User: How does this starting minibinder sit on its target, the arginyl tRNA synthetase N-terminal domain-containing protein from Candidatus Saccharibacteria?

Target, possibly a single domain of the protein: MEQIISQVVKQLFDQDISVQLTRPDPKFGDFATNVALQLAKPLGKNPREIAETIAEKLRKQEEFSEVSVAGPGFINVKLSDQAVLNFLKERANDKARRSNSCN

Starting binder: SRRLRRRVLRHMLRKLEANPLARPIKEAYAPVYENPDLEAEALQEAIDRVQGDPALLRVLRLMDYVLDVAAEAEGDDGMDPKLAAFDRLVDGVR

Modelled complex:
Amino acid sequence: MEQIISQVVKQLFDQDISVQLTRPDPKFGDFATNVALQLAKPLGKNPREIAETIAEKLRKQEEFSEVSVAGPGFINVKLSDQAVLNFLKERANDKARRSNSCN
Amino acid sequence: SRRLRRRVLRHMLRKLEANPLARPIKEAYAPVYENPDLEAEALQEAIDRVQGDPALLRVLRLMDYVLDVAAEAEGDDGMDPKLAAFDRLVDGVR
């Protein structure tokens, strides 16, 4: 998921930036990022405007059912039902690999 | 920590048992309380049983997240809000 957001940032602004996701309280969504705030200085733009541009692109992705901008430029995302299912299947595979020496 | 993760799991299992619609998740995860090595198998079984219900999938996702946080935590700071959020989500399954 960080990779999806990093690709959108590179596509929109030609910036290579390490996207950090946090997990806010579940009522705010599944993940949050401050990448727009990090981009404000390099781009010389209002971080809220950067966030709105990123959010618009993210809303076109099937993985995200809701994308909102909060405060000075925080981006909150909620996974679609299918993305939640896919995430859980990947989690189960990851746990099996950590506990299993026969790979 | 293991102690916190186990205590958190016990809380969540008790909450899941109180809601009959969430029973498939409780049944899948009950063995993990005594044997954490079964968690991968439990998660897969829970997915198989609830994949047709988006509300239960989101309960399962939150459960997995809270357990992961508890495993990495050194104390129980911040767990109460997360458990409250889990409890509210389970209560919303009708």

Advisor: Every structure and outcome here is a computed prediction, with no experiment behind it. The binder lays helices 3 and 4 against the target helix running from D81 to A96. Binder I47, L57, L60 and R61 gather around target L88 and its nonpolar neighbours. On one flank, binder R58 forms salt bridges with target D30 and D81; on the other, binder E39, D64 and D68 pair with target R91 or K95.

User: Call the best design so far the template. Binder L60, in helix 4, rests on target L88. In which direction does L60W push predicted binding?

Advisor: Sharply downward, so the template stays. The mutant has no reliable placement on the target. Tryptophan is probably too bulky for a spot where two leucines meet.

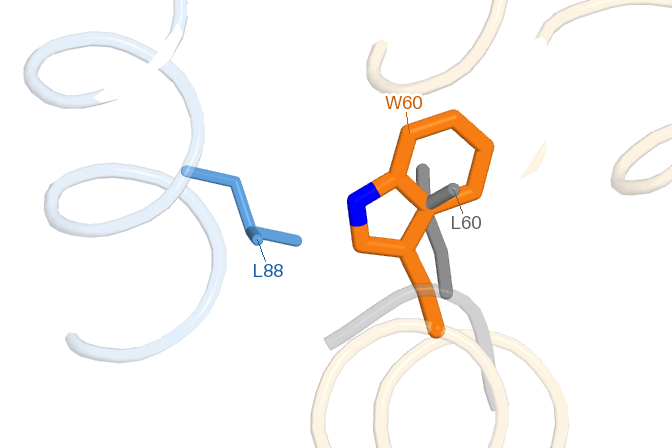
L60W beside target L88, with the old side chain gray, the new one orange and target residues blue. Dashes in these pictures mark polar contacts in a single prediction; the discussion ignores those that don't recur across predictions.

User: Binder Y65, also in helix 4, lies against target R23. Is Y65H predicted to be beneficial, detrimental or neutral?

Advisor: Neutral, and it is not kept. The smaller ring only grazes R23, which suggests that tyrosine's contact contributes little in this template.

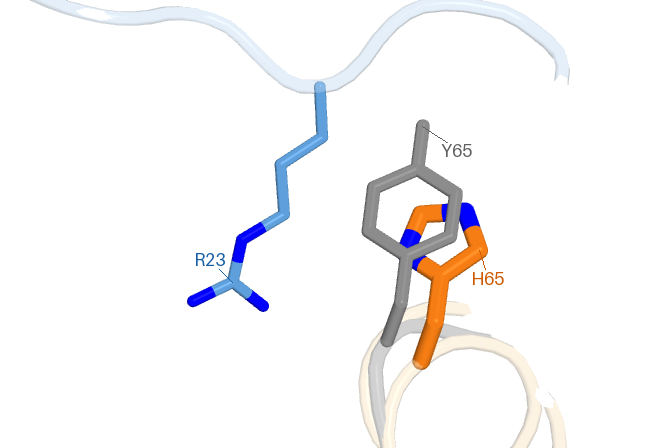
Y65H with target R23.

User: Binder R61, in helix 4, touches target V84, F87 and L88 and bridges to D30, but sits near the positive R23. Does R61F favour predicted binding or disfavour it?

Advisor: It favours it, and this mutant becomes the template. F61 packs against target R23, D30, F31, V84, F87 and L88, while binder Q51 gains contact with target L85. Filling a largely nonpolar pocket and removing repulsion from R23 apparently outweigh the lost salt bridge.

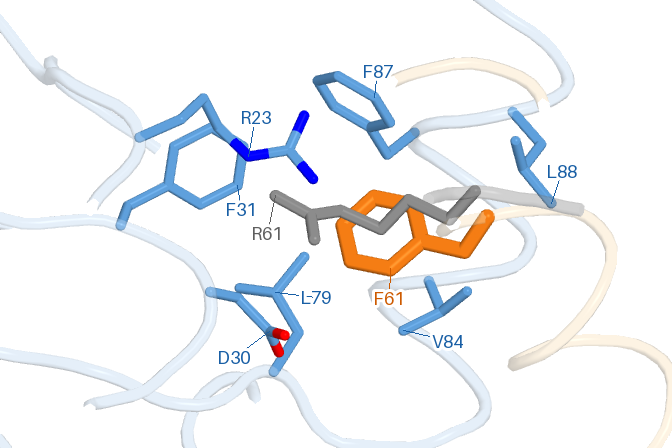
R61F among target R23, D30, F31, L79, V84, F87 and L88.

User: Binder Q44, in helix 3, grazes target A92, loop residue Q51 touches target L85, and A55, in helix 4, has no lasting contact. Which way do Q44R, Q51R and A55K together move predicted binding?

Advisor: Nowhere much; the template stands. R44 packs on target A92 and hydrogen-bonds to N93, R51 leaves L85 and sits near the positive K89, and K55 finds no partner. Gains and losses may cancel, but the changes cannot be judged separately.

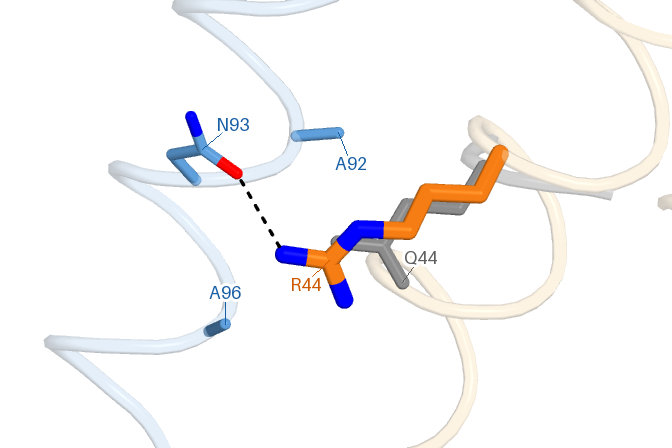
Q44R with target A92, N93 and A96.

User: What predicted label fits L60Y, replacing the binder leucine that meets target L88?

Advisor: Detrimental, so leucine stays. Y60 still touches L88, and binder L57 and D64 pick up packing contacts, but D64 loses its salt bridge to target K95. The larger ring plausibly disturbs its neighbours' fit.

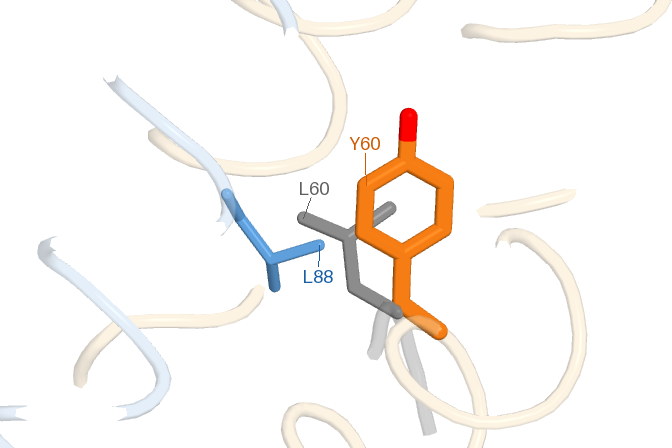
L60Y against target L88.

User: Binder I47, in helix 3, packs against target L88 and K89. In helix 4, D64 pairs with target R91 and K95, and D68 with R91. Do the predictions favour I47Y, D64S and D68N together?

Advisor: They disfavour them, and the template is unchanged. The binder adopts a different pose, with Y47 on target L85, S64 on L88 and N68 on K95. Losing both acids may remove an anchor, though this mutant alone cannot assign blame.

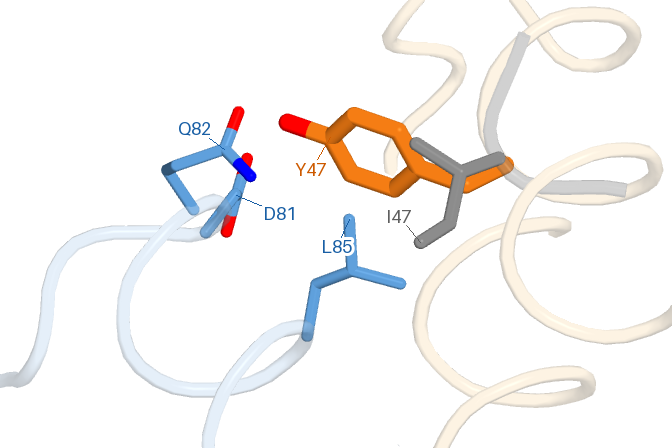
I47Y with target D81, Q82 and L85, the old binder laid onto the new pose.

User: Binder F61 occupies the pocket lined by target F31, V84, F87 and L88. Where does F61L send predicted binding?

Advisor: It stays put, and F61 is retained. Leucine keeps V84, F87 and L88 and makes a backbone hydrogen bond with target R23, although it no longer packs on D30 or F31. Nonpolar filling seems to matter more than an aromatic ring.

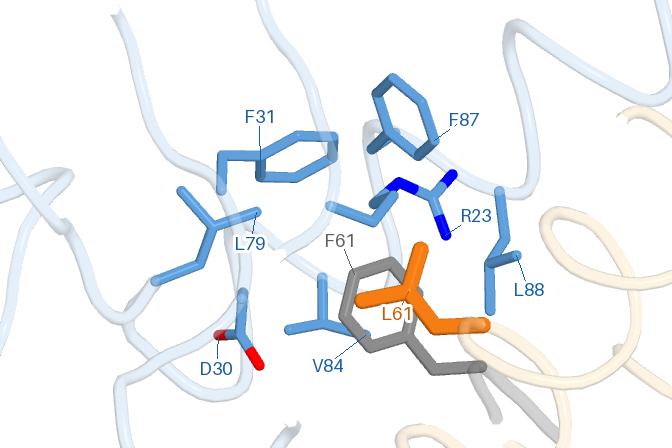
F61L among target R23, D30, F31, L79, V84, F87 and L88.

User: Binder Y65 still leans on target R23. With F61 present, is Y65H expected to be beneficial, detrimental or neutral?

Advisor: Beneficial, and H65 joins the template. Histidine now packs against R23, which it only grazed in the R61 design. Removing that nearby positive charge may let R23 settle against the smaller ring. A change's value can depend on its neighbours.

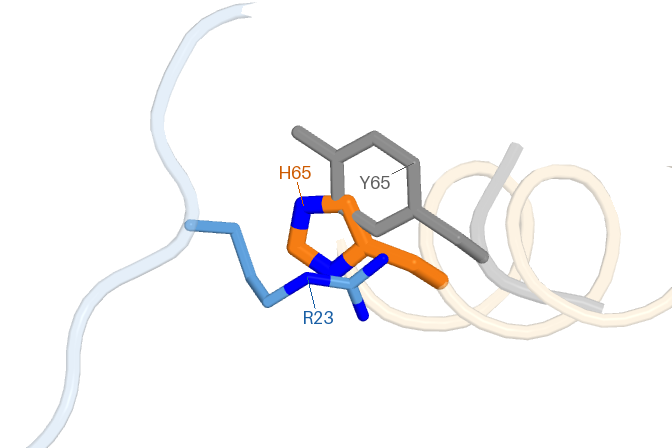
Y65H beside target R23.

User: In binder helix 3, A40 touches target K95 and A96, and L43 touches R91, A92 and K95. L62, in helix 4, brushes target P26. Do A40V, L43M and L62E together favour predicted binding?

Advisor: They seem neither to favour nor disfavour it, and none is kept. V40 retains alanine's partners, M43 trades target R91 for L88, and E62 bridges to target R23. Binder E39 also stops packing on K95. Even with a new salt bridge, the set brings no evident net gain.

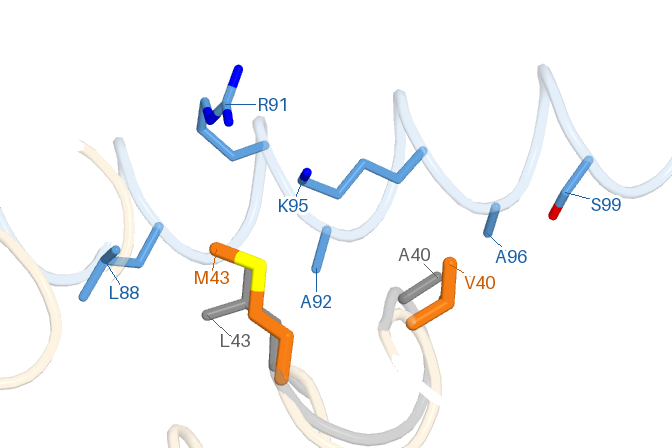
L43M and A40V with target L88, R91, A92, K95, A96 and S99.

User: In which direction does I47Y alone push predicted binding, given that binder I47 covers target L88 and K89?

Advisor: Neither way, so I47 remains. Tyrosine keeps both partners and reaches target L85, so there appears to be room for a ring. That points to D64S and D68N in the earlier loss, although the template has since changed.

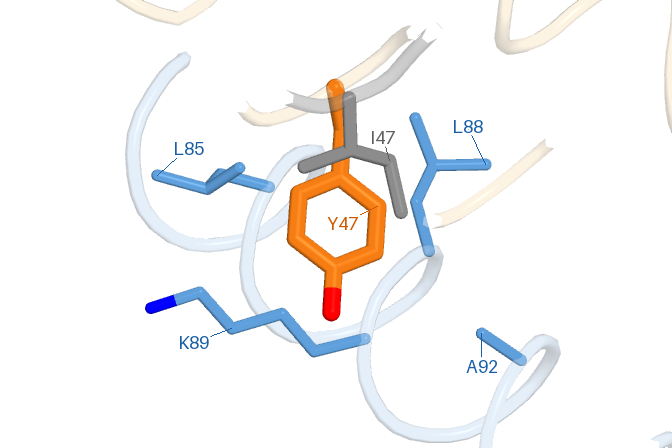
I47Y with target L85, L88, K89 and A92.

User: Along binder helix 4, L57 touches target L85, L60 touches L88, and D68 pairs with R91. How do the predictions label L57A, L60K and D68E together?

Advisor: Strongly detrimental; the template holds. No dependable pose emerges. Shrinking one leucine and putting a charge in place of another probably spoils the nonpolar core, but no single change is isolated.

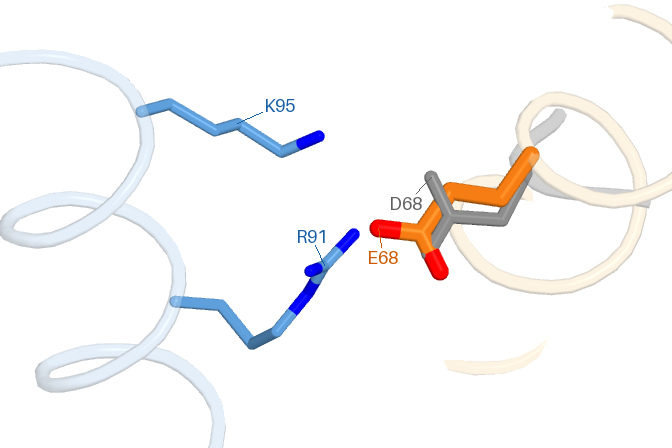
D68E with target R91 and K95, the mutant laid onto the template's pose.

User: Does I47E, at the binder's contact with target L88 and K89, favour or disfavour modelled binding?

Advisor: It disfavours it and is dropped. E47 keeps both contacts and hydrogen-bonds to the K89 backbone, while binder Q51 loses target L85. Since tyrosine is tolerated here, the likely cost is placing a charge against nonpolar surface.

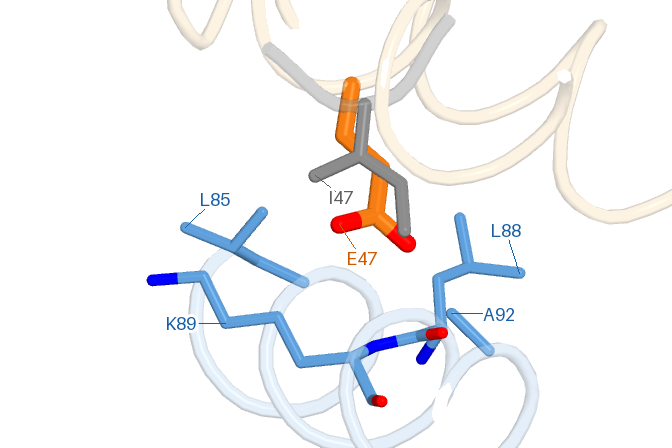
I47E with target L85, L88, K89 and A92.

User: The binder's own R88, in helix 5, has no persistent target contact. Which way does R88Y push predicted binding?

Advisor: Downward, so arginine stays. Tyrosine makes no stable contact either, leaving the loss unexplained by contacts. Longer-range attraction between arginine and the nearby target D25 is one possibility.

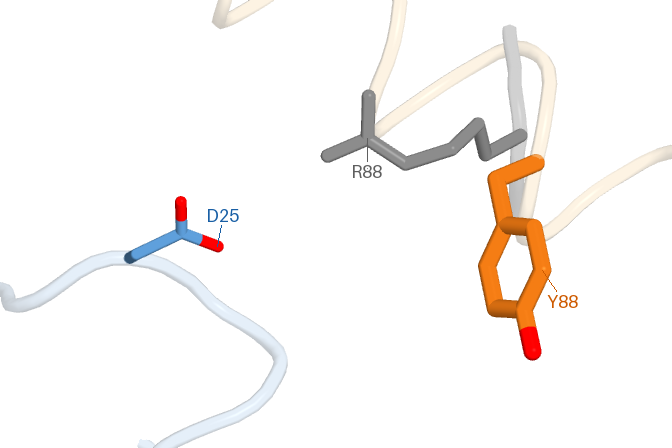
Binder R88Y near target D25.

User: Binder L60 still meets target L88. With H65 in the template, what is the predicted label for L60Y?

Advisor: Detrimental again, and it is set aside. Y60 touches L88, but binder D64 loses its bridge to target K95, and binder L43 loses target R91. Added packing by binder L57 and D64 does not compensate, which again suggests crowding.

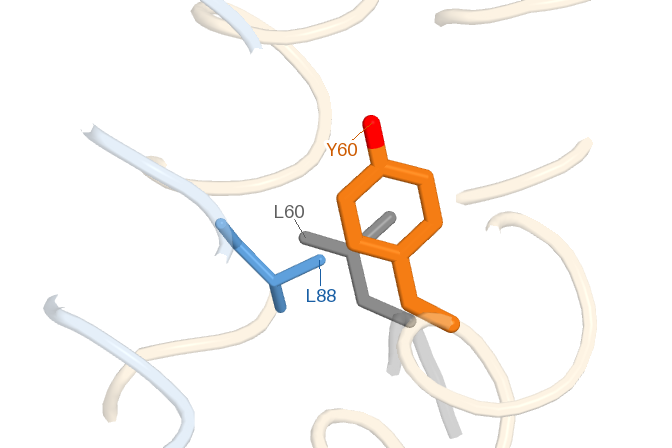
L60Y next to target L88.

User: Binder R5 in helix 1, D53 in a loop and D80 in helix 5 all lack steady target contacts. Are R5H, D53H and D80E together expected to favour binding?

Advisor: They favour it, and all three enter the template. None of the new residues engages the target, and binder E39 stops packing on target K95. The contacts do not explain the gain, and no one change can take the credit.

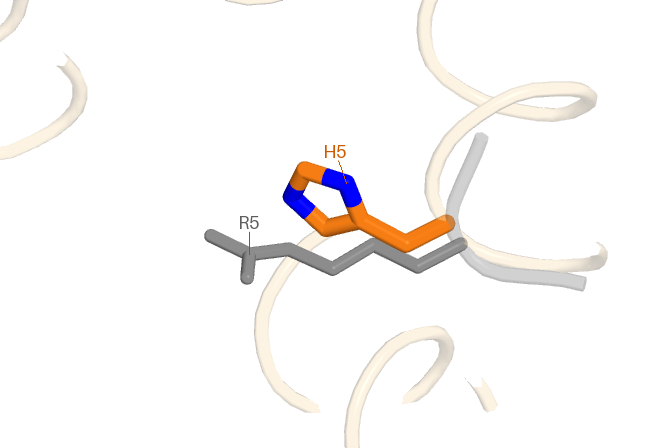
R5H, with no target residue close enough to draw.

User: Binder A40 sits against target K95 and A96. In which direction does A40I move predicted binding?

Advisor: Downward, so alanine is retained. I40 touches the same residues, but binder F61 loses a contact with target L79. Valine was tolerated within a combined mutant, so isoleucine may be just large enough to nudge the binder out of position.

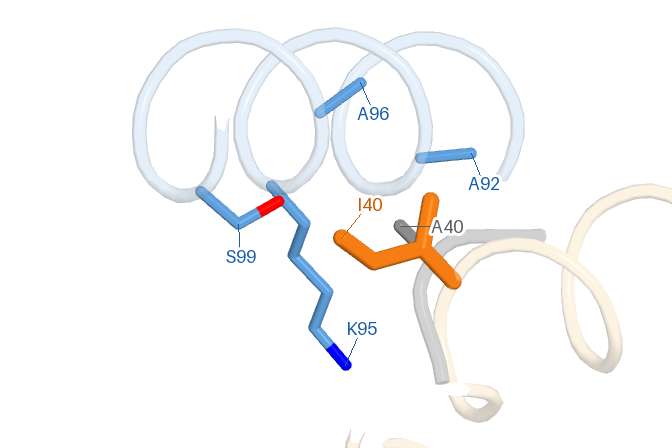
A40I with target A92, K95, A96 and S99.

User: Binder L62, in helix 4, now packs on target P26. Is L62W predicted to be beneficial, detrimental or neutral?

Advisor: Beneficial, and it becomes the template. W62 packs against P26, and binder L89 now reaches that proline too. Aromatic rings stack well on proline, and this edge of the interface probably has room for bulk.

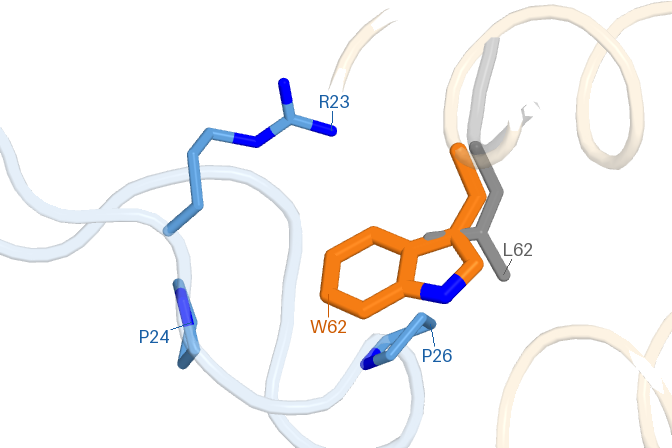
L62W with target R23, P24 and P26.

User: Which design comes out best overall?

Advisor: The one carrying R5H, D53H, R61F, L62W, Y65H and D80E. It is predicted to bind far better than the start, with a confidently modelled interface. In it, binder helix 5 also participates, with A85 and L89 on target P26 and R88 bridging to target D25.

Final binder: SRRLHRRVLRHMLRKLEANPLARPIKEAYAPVYENPDLEAEALQEAIDRVQGHPALLRVLFWMDHVLDVAAEAEGDDGMEPKLAAFDRLVDGVR

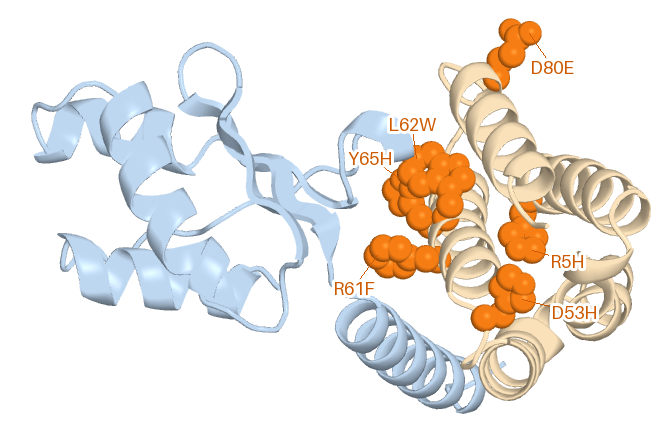
The whole final complex, with the target pale blue, the binder pale orange and side chains that differ from the start as orange spheres.

User: What does this target want from a binder?

Advisor: The predictions favour a close-fitting nonpolar core over target V84, L85, F87 and L88. On the binder, that means leucine at 57 and 60, phenylalanine or leucine at 61, and isoleucine or tyrosine at 47. At the target's loop, they favour binder W62 against P26, H65 against R23 once F61 is present, and keeping binder R88.

Around the core, the best model retains binder R58 for target D30 and D81, and acids at binder 39, 64 and 68 for target R91 and K95, though none of these is changed alone. On the binder, the predictions argue against large aromatics at 60, arginine at 61, glutamate at 47, isoleucine in place of the small A40, and tyrosine at 88.